# Tuning a nanobody against a bacterial pyrophosphokinase

The target is bacterial 2-amino-4-hydroxy-6-hydroxymethyldihydropteridine pyrophosphokinase.

Target sequence: MLVHLGLGSNLGNRQAFLNQACSKLSAATLQNFRSSEIYESEPLLKMKQPNYFNQVVCGWTELTPLELLKKCQQIETQLGRVRKEHWGSRKIDLDILSYGKDIVDTERIKIPHPEMEKRSFVLLPLLELSPDWVHPKSGKSIQILWENWLKTNNEELPLVLNP

Starting nanobody, numbered sequentially: QVQLVESGGGLVQAGGSLRLSCAASGFTSDINRMAWYRQAPGKEREWVAAIRIFIGQTRYADSVKGRFTISRDNAKNTVYLQMNSLKPEDTAVYYCNVRAFPPGVPNQDYWGQGTQVTVSA

Structure prediction before any mutation:
Amino acid sequence: MLVHLGLGSNLGNRQAFLNQACSKLSAATLQNFRSSEIYESEPLLKMKQPNYFNQVVCGWTELTPLELLKKCQQIETQLGRVRKEHWGSRKIDLDILSYGKDIVDTERIKIPHPEMEKRSFVLLPLLELSPDWVHPKSGKSIQILWENWLKTNNEELPLVLNP
Amino acid sequence: QVQLVESGGGLVQAGGSLRLSCAASGFTSDINRMAWYRQAPGKEREWVAAIRIFIGQTRYADSVKGRFTISRDNAKNTVYLQMNSLKPEDTAVYYCNVRAFPPGVPNQDYWGQGTQVTVSA
């Protein structure tokens, strides 16, 4: 199953944590691994935190959605995730964005990620990585989701780290 | 077969202007980013400007901000570099760079052969 994950870090050596997460994912979890560029953005809700580095990755997995979630959580723990608040600073955060065209809505897991359409730091790298991606619930292309975000938001856009 | 063709280089007096073009062809995957780099004799190649194709975001090296403008033709895989207020230190070979995201393989960088820009005092 082709999956997309969102990666984020705003604590410590942010690029190193993203690179380590990518290495762990590509080595054992995702086949045909691909990654977007890294983008820098302000934290959610304008909290007083360091800016985030964000990246989207994709690859093929034989893991079920729940097994994939557990693997993402294991990687977060291995890299020393620190969670002081619901929206607090993080060494690394791995979110499942999509799992093929599946719609999963359980107490433990929601796929596609319910907030992805509101997050420029997800939409931009996803558009870059998979420009033909279509949201399985709404049927909207990633291009349309990005255009809609631009129409409804006046926030500063994430900036690519290495232009 | 992937091909990058730069054009528009030449000799110009300081304070003058040039417009470089880079036409990209032969790509089987979406082009993600187009950029200009330059290399002066005896120096390392340095980044000048970039454009992210899908979102239109542009970025510039500090040494060229306000003088150079990167743009693209929406109907073509062609990028331009408008260079105004040229200085002798802008003298270099200018290279087009394309980054593509092919399915199932690492992201790929492609380079053109370069076009000479010479700015005389």

Every structure and outcome here is a computed prediction, without experimental confirmation.

## 1. R52→G and I55→T

In the binder's CDR2, R52 forms salt bridges with target E37 and E128, while I55 rests against target L124 and W146. Would you expect R52→G with I55→T to help engagement?

No, it should hinder engagement severely, and no reliable pose emerges. Removing both charge pairing and hydrophobic bulk probably costs too much. The starting design remains the current lead.

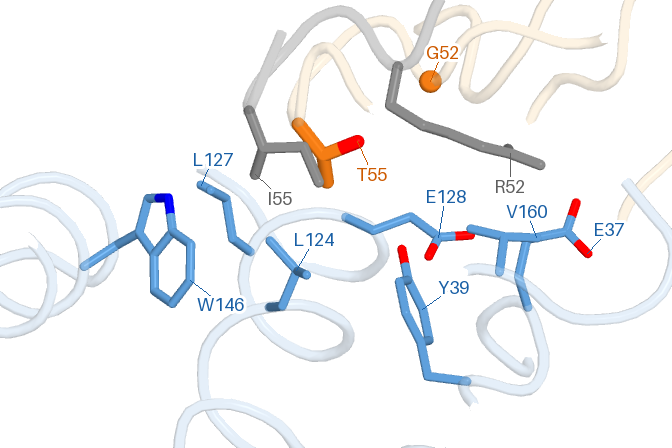
R52→G and I55→T near target E37, L124 and E128, with old side chains gray, new ones orange and target residues blue. These views use one predicted model apiece and draw its polar contacts as dashes; a bond that most other predictions lack is treated as absent in the text.

## 2. N107→Q

In CDR3, N107 hydrogen-bonds to the backbone of target S35. How does N107→Q affect recognition?

Predicted recognition looks essentially the same, so the mutation is left behind. The longer amide only grazes target E37, suggesting that the original bond is dispensable here.

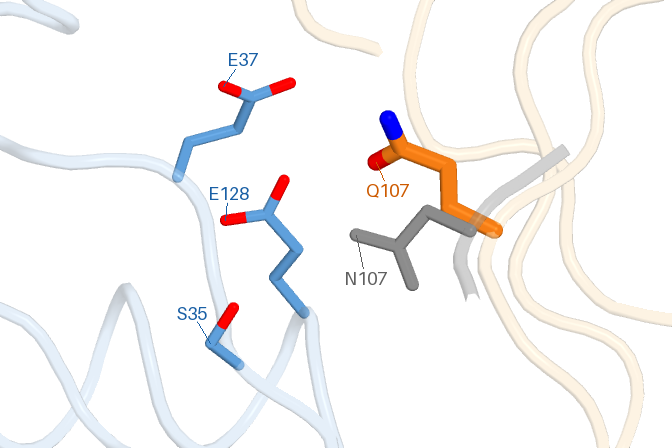
N107→Q near target S35, E37 and E128.

## 3. R59→G, F101→Y and V105→T

Binder R59 bonds to target V160's backbone and leans on P163. Binder F101 lies against target E128 and L129, and binder V105 brushes target R34. What do R59→G, F101→Y and V105→T do to binding?

Nothing notable; modelled binding holds steady, and the current lead stays. Y101 adds a hydrogen bond to target E128, and the Y101 and T105 backbones bond to target R34, perhaps offsetting the lost arginine contacts.

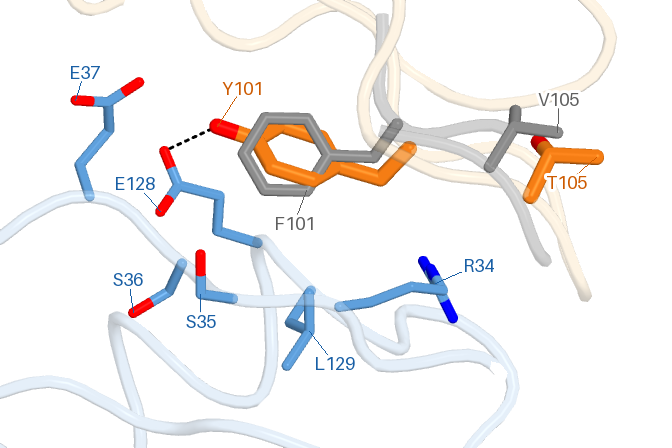
F101→Y and V105→T near target R34, E128 and L129.

## 4. F54→K, Q57→W and F101→H

Binder F54 covers target L127 and P131, binder Q57 bonds to the target backbone at P158 and V160, and binder F101 meets target E128 and L129. Do F54→K, Q57→W and F101→H improve binding?

No, predicted binding is far worse, with no dependable pose. A charge on a hydrophobic patch, or a bulky ring replacing an amide, could be responsible.

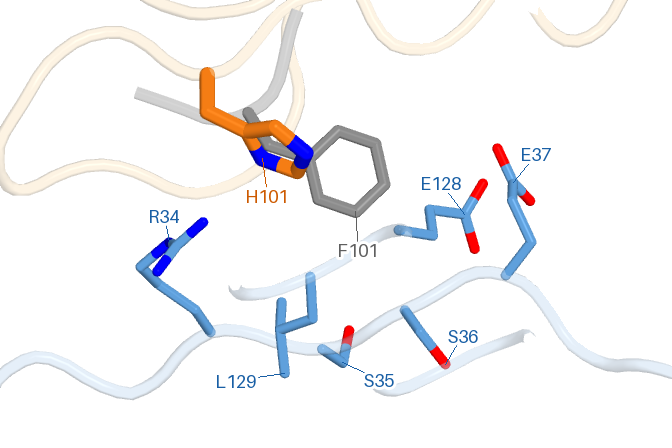
F101→H laid onto the earlier design's pose, near target E128 and L129.

## 5. R59→M and F101→R

Binder R59 holds target V160 and P163, while binder F101 sits on target E128 and L129. Should R59→M with F101→R help engagement?

No, modelled engagement falls sharply. The mutant cannot be placed with confidence, so no contacts reveal which mutation is responsible.

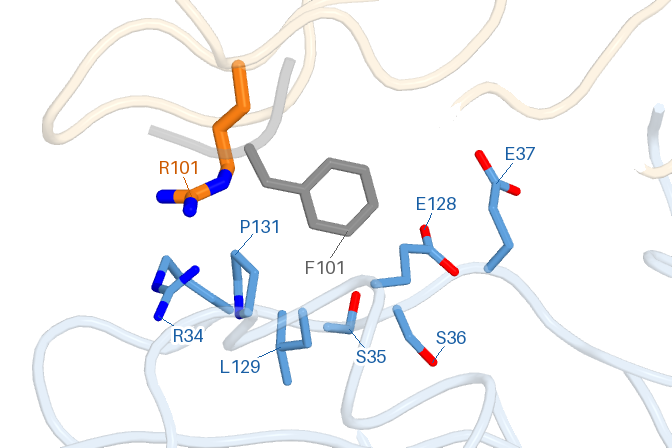
F101→R near target R34, E128 and L129.

## 6. F101→N and P106→G

Binder F101 presses against target E128 and L129, whereas binder P106 has no stable partner. How do F101→N and P106→G affect recognition?

Predicted recognition improves, and this mutant becomes the current lead. N101 bonds to target S35's backbone and, through its own backbone, to target R34. G106 makes no lasting contact, and binder R52 loses its salt bridge to target E37. A small amide in a more flexible loop may suit this exposed backbone, though neither mutation is tested alone.

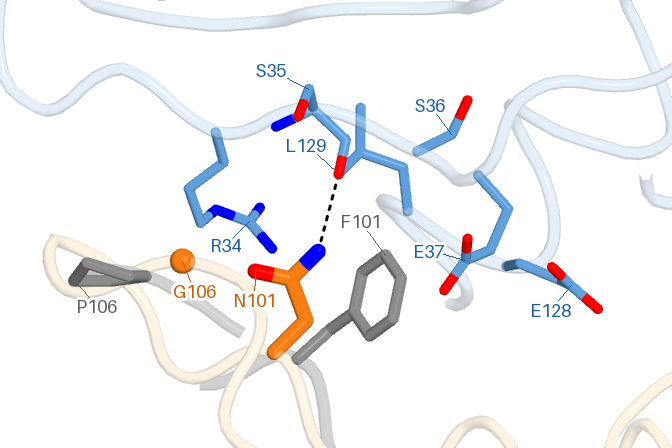
F101→N and P106→G near target R34, S35 and E128.

## 7. R52→I, I55→Y and Q57→V

Binder R52 now pairs with target E128, binder I55 contacts target L124 and W146, and binder Q57 skims target L157 through V160. What do R52→I, I55→Y and Q57→V do to binding?

They greatly weaken predicted binding, leaving no trustworthy pose. Lost polar groups and crowding by tyrosine are plausible causes.

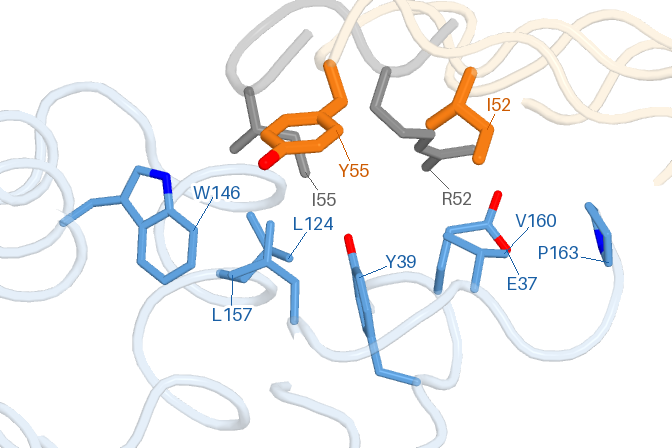
I55→Y and R52→I near target L124, W146 and V160.

## 8. A50→V and R52→I

Binder A50 lightly touches target P163, and binder R52 contacts target E128 and V160. Does A50→V with R52→I make the nanobody bind better?

No, it is predicted to bind worse. V50 grazes target V160, and I52 lies against target E128 without balancing its charge, a likely penalty. Binder R33 gains a salt bridge to target E37 but loses its bond to target P163.

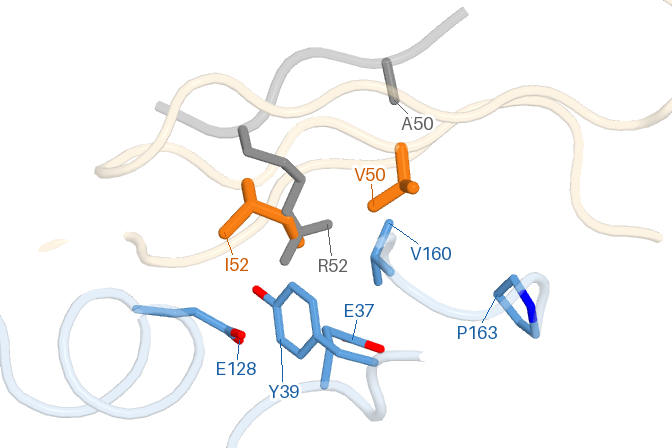
R52→I and A50→V near target E128, V160 and P163.

## 9. D30→E and R52→D

In CDR1, D30 rests on target P131, close to the target's similarly charged D132. Binder R52 pairs with target E128. Would you expect D30→E and R52→D to help engagement?

No, they should hinder it greatly, and no convincing pose appears. D52 probably faces repulsion from target E37 and E128.

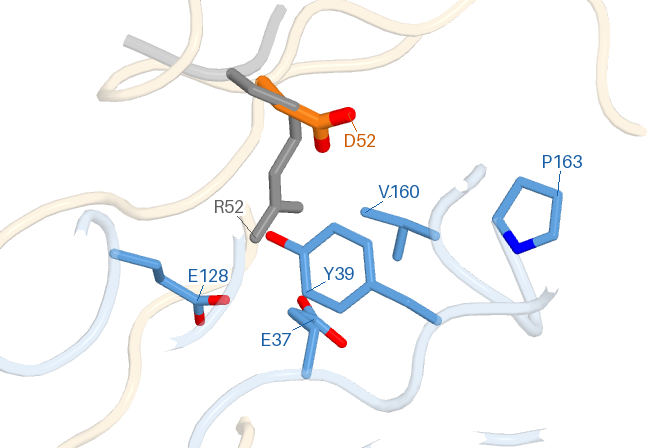
R52→D near target E37 and E128.

## 10. R52→H, F54→Y and N107→Q

Binder R52 meets target E128 and V160, binder F54 covers target L127, E128 and P131, and binder N107 skims target S35 through E37. How do R52→H, F54→Y and N107→Q affect recognition?

Modelled recognition improves, and all three join the current lead. H52 nestles against target V160 and P163, and Y54 against target E128 and P131. Q107 touches target E37 and bonds to target E128 and the S35 backbone. N107→Q was neutral earlier, so any benefit from it probably depends on its neighbours.

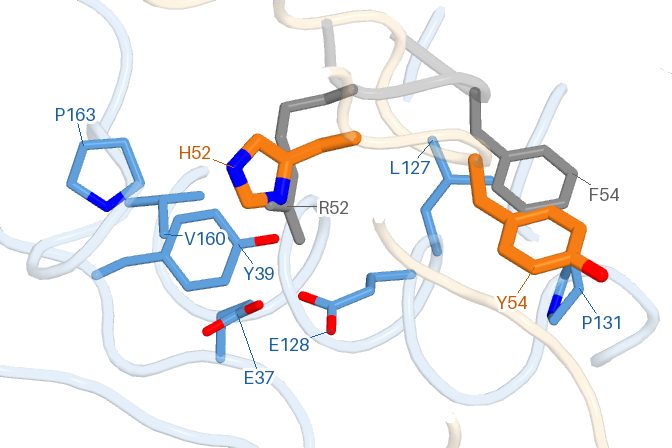
R52→H and F54→Y near target E128, P131, V160 and P163.

## 11. R59→Y and G104→L

Binder R59 holds target V160 and P163, while binder G104 bonds backbone to backbone with target F33. What do R59→Y and G104→L do to binding?

They weaken computed binding. Y59 keeps arginine's contacts and adds target L159, but L104 loses target F33, and binder Q107 releases target E37 and E128. Leucine may disfavour a loop shape that glycine allows.

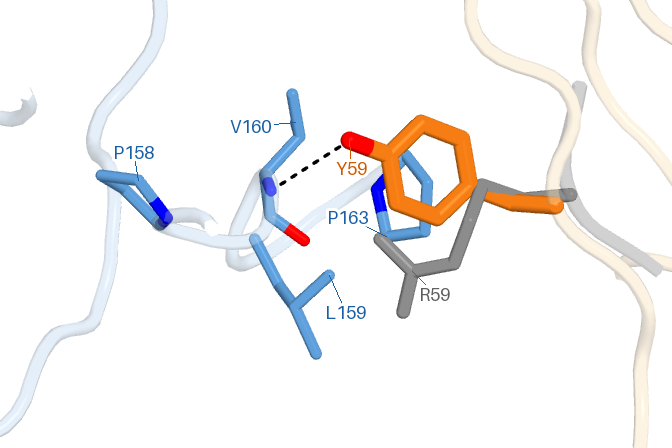
R59→Y near target L159, V160 and P163.

## 12. S29→D, N101→H and P103→D

Binder S29 has no regular partner, binder N101 engages target R34 and S35, and binder P103 touches target N32. Do S29→D, N101→H and P103→D improve binding?

No, predicted binding stays about the same, and the current lead is kept. D29 remains free, and D103 still touches target N32. H101 adds contacts with target E128 and L129 while binder Q107 loses target S35 and E37, perhaps an even trade.

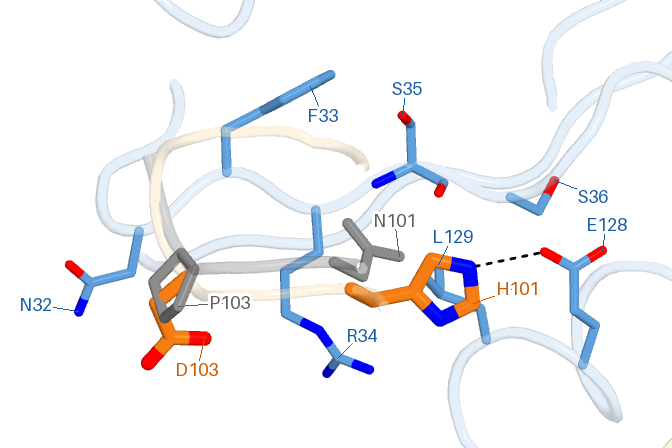
N101→H and P103→D near target N32, S35 and E128.

## 13. G104→A, V105→I and G106→N

Binder G104 bonds to target F33's backbone, while binder V105 and G106 lightly brush the same loop. Should G104→A, V105→I and G106→N help engagement?

No, they are expected to hinder it. N106 bonds to target S35, but the target F33 bond disappears and binder Q107 again releases target E37 and E128. The loop may need glycine's flexibility.

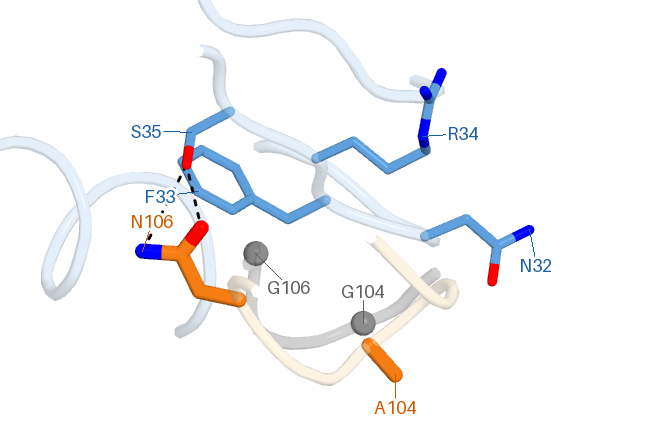
G106→N and G104→A near target F33 and S35.

## 14. N101→F and G104→L

Binder N101 and G104 bond to the target backbone at S35 and F33, respectively. How do N101→F and G104→L affect recognition?

Predicted recognition suffers badly, and the pose becomes uncertain. The starting design accommodates F101, so the cause may be disturbing both backbone attachments together.

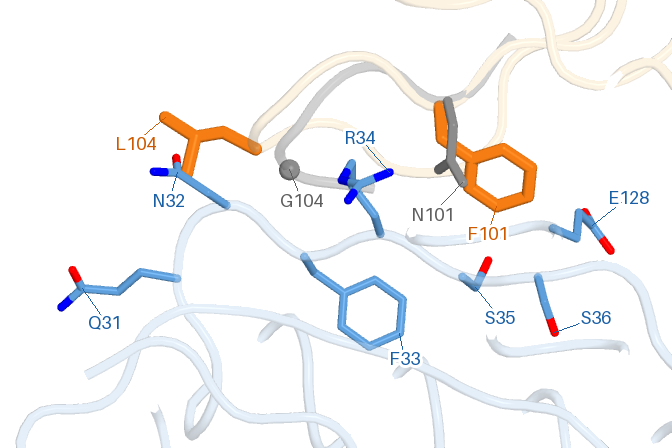
N101→F and G104→L laid onto the earlier design's pose, near target F33 and S35.

## 15. N32→H

The binder's own N32, in CDR1, hydrogen-bonds to target E128. What does N32→H do to binding?

It strengthens predicted binding and joins the current lead. H32 bonds to target E37 and lies against both it and target E128, while binder Q107 trades those glutamates for target S36's backbone. This lone mutation earns the credit, probably because a polar ring offers both hydrogen bonding and packing surface.

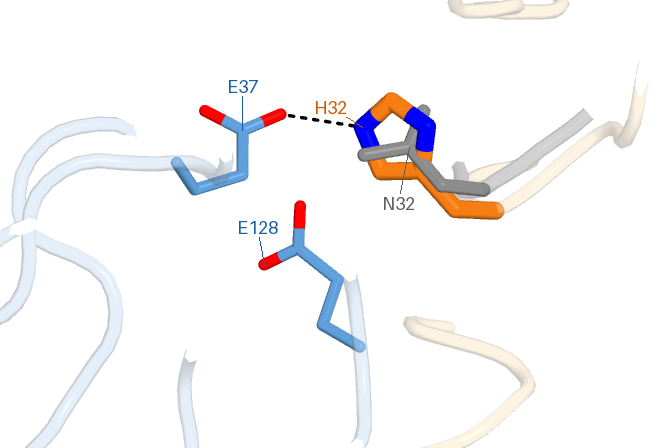
N32→H near target E37 and E128.

## What this target wants

The best design carries N32→H, R52→H, F54→Y, F101→N, P106→G and N107→Q. It has a confidently modelled interface and is predicted to bind far better than the start.

Final sequence: QVQLVESGGGLVQAGGSLRLSCAASGFTSDIHRMAWYRQAPGKEREWVAAIHIYIGQTRYADSVKGRFTISRDNAKNTVYLQMNSLKPEDTAVYYCNVRANPPGVGQQDYWGQGTQVTVSA

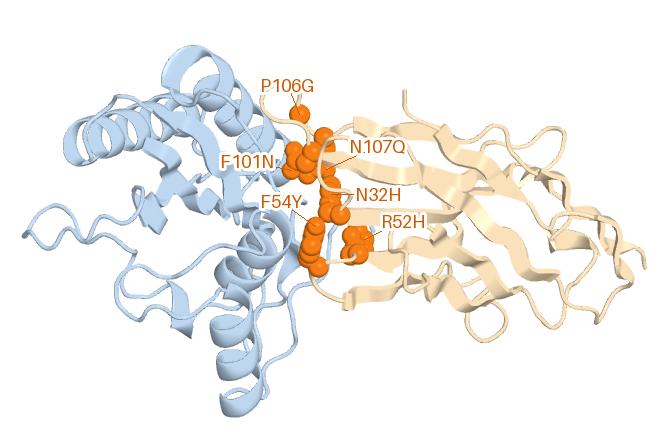
The final complex, with the target pale blue, the binder pale orange and changed side chains as orange spheres.

The predictions favor polar or positive partners for target E37 and E128: histidine at binder position 32, with binder R99 forming a salt bridge to E37. Binder Y54 supplies an aromatic ring against target P131, and binder I55 a hydrophobic side chain against target Y39, L124 and L127.

Along the target's tail, P158 to P163, the favored binder combines packing from W47 and H52 with hydrogen bonds from R33, H52, Q57 and R59 to the target backbone. Along target F33 to S36, it offers a flexible CDR3 with amides at 101 and 107 and glycines at 104 and 106.

The predictions disfavor glycine, isoleucine or aspartate at binder position 52, and alanine or leucine at 104, although each warning comes from mutants that also carry other changes.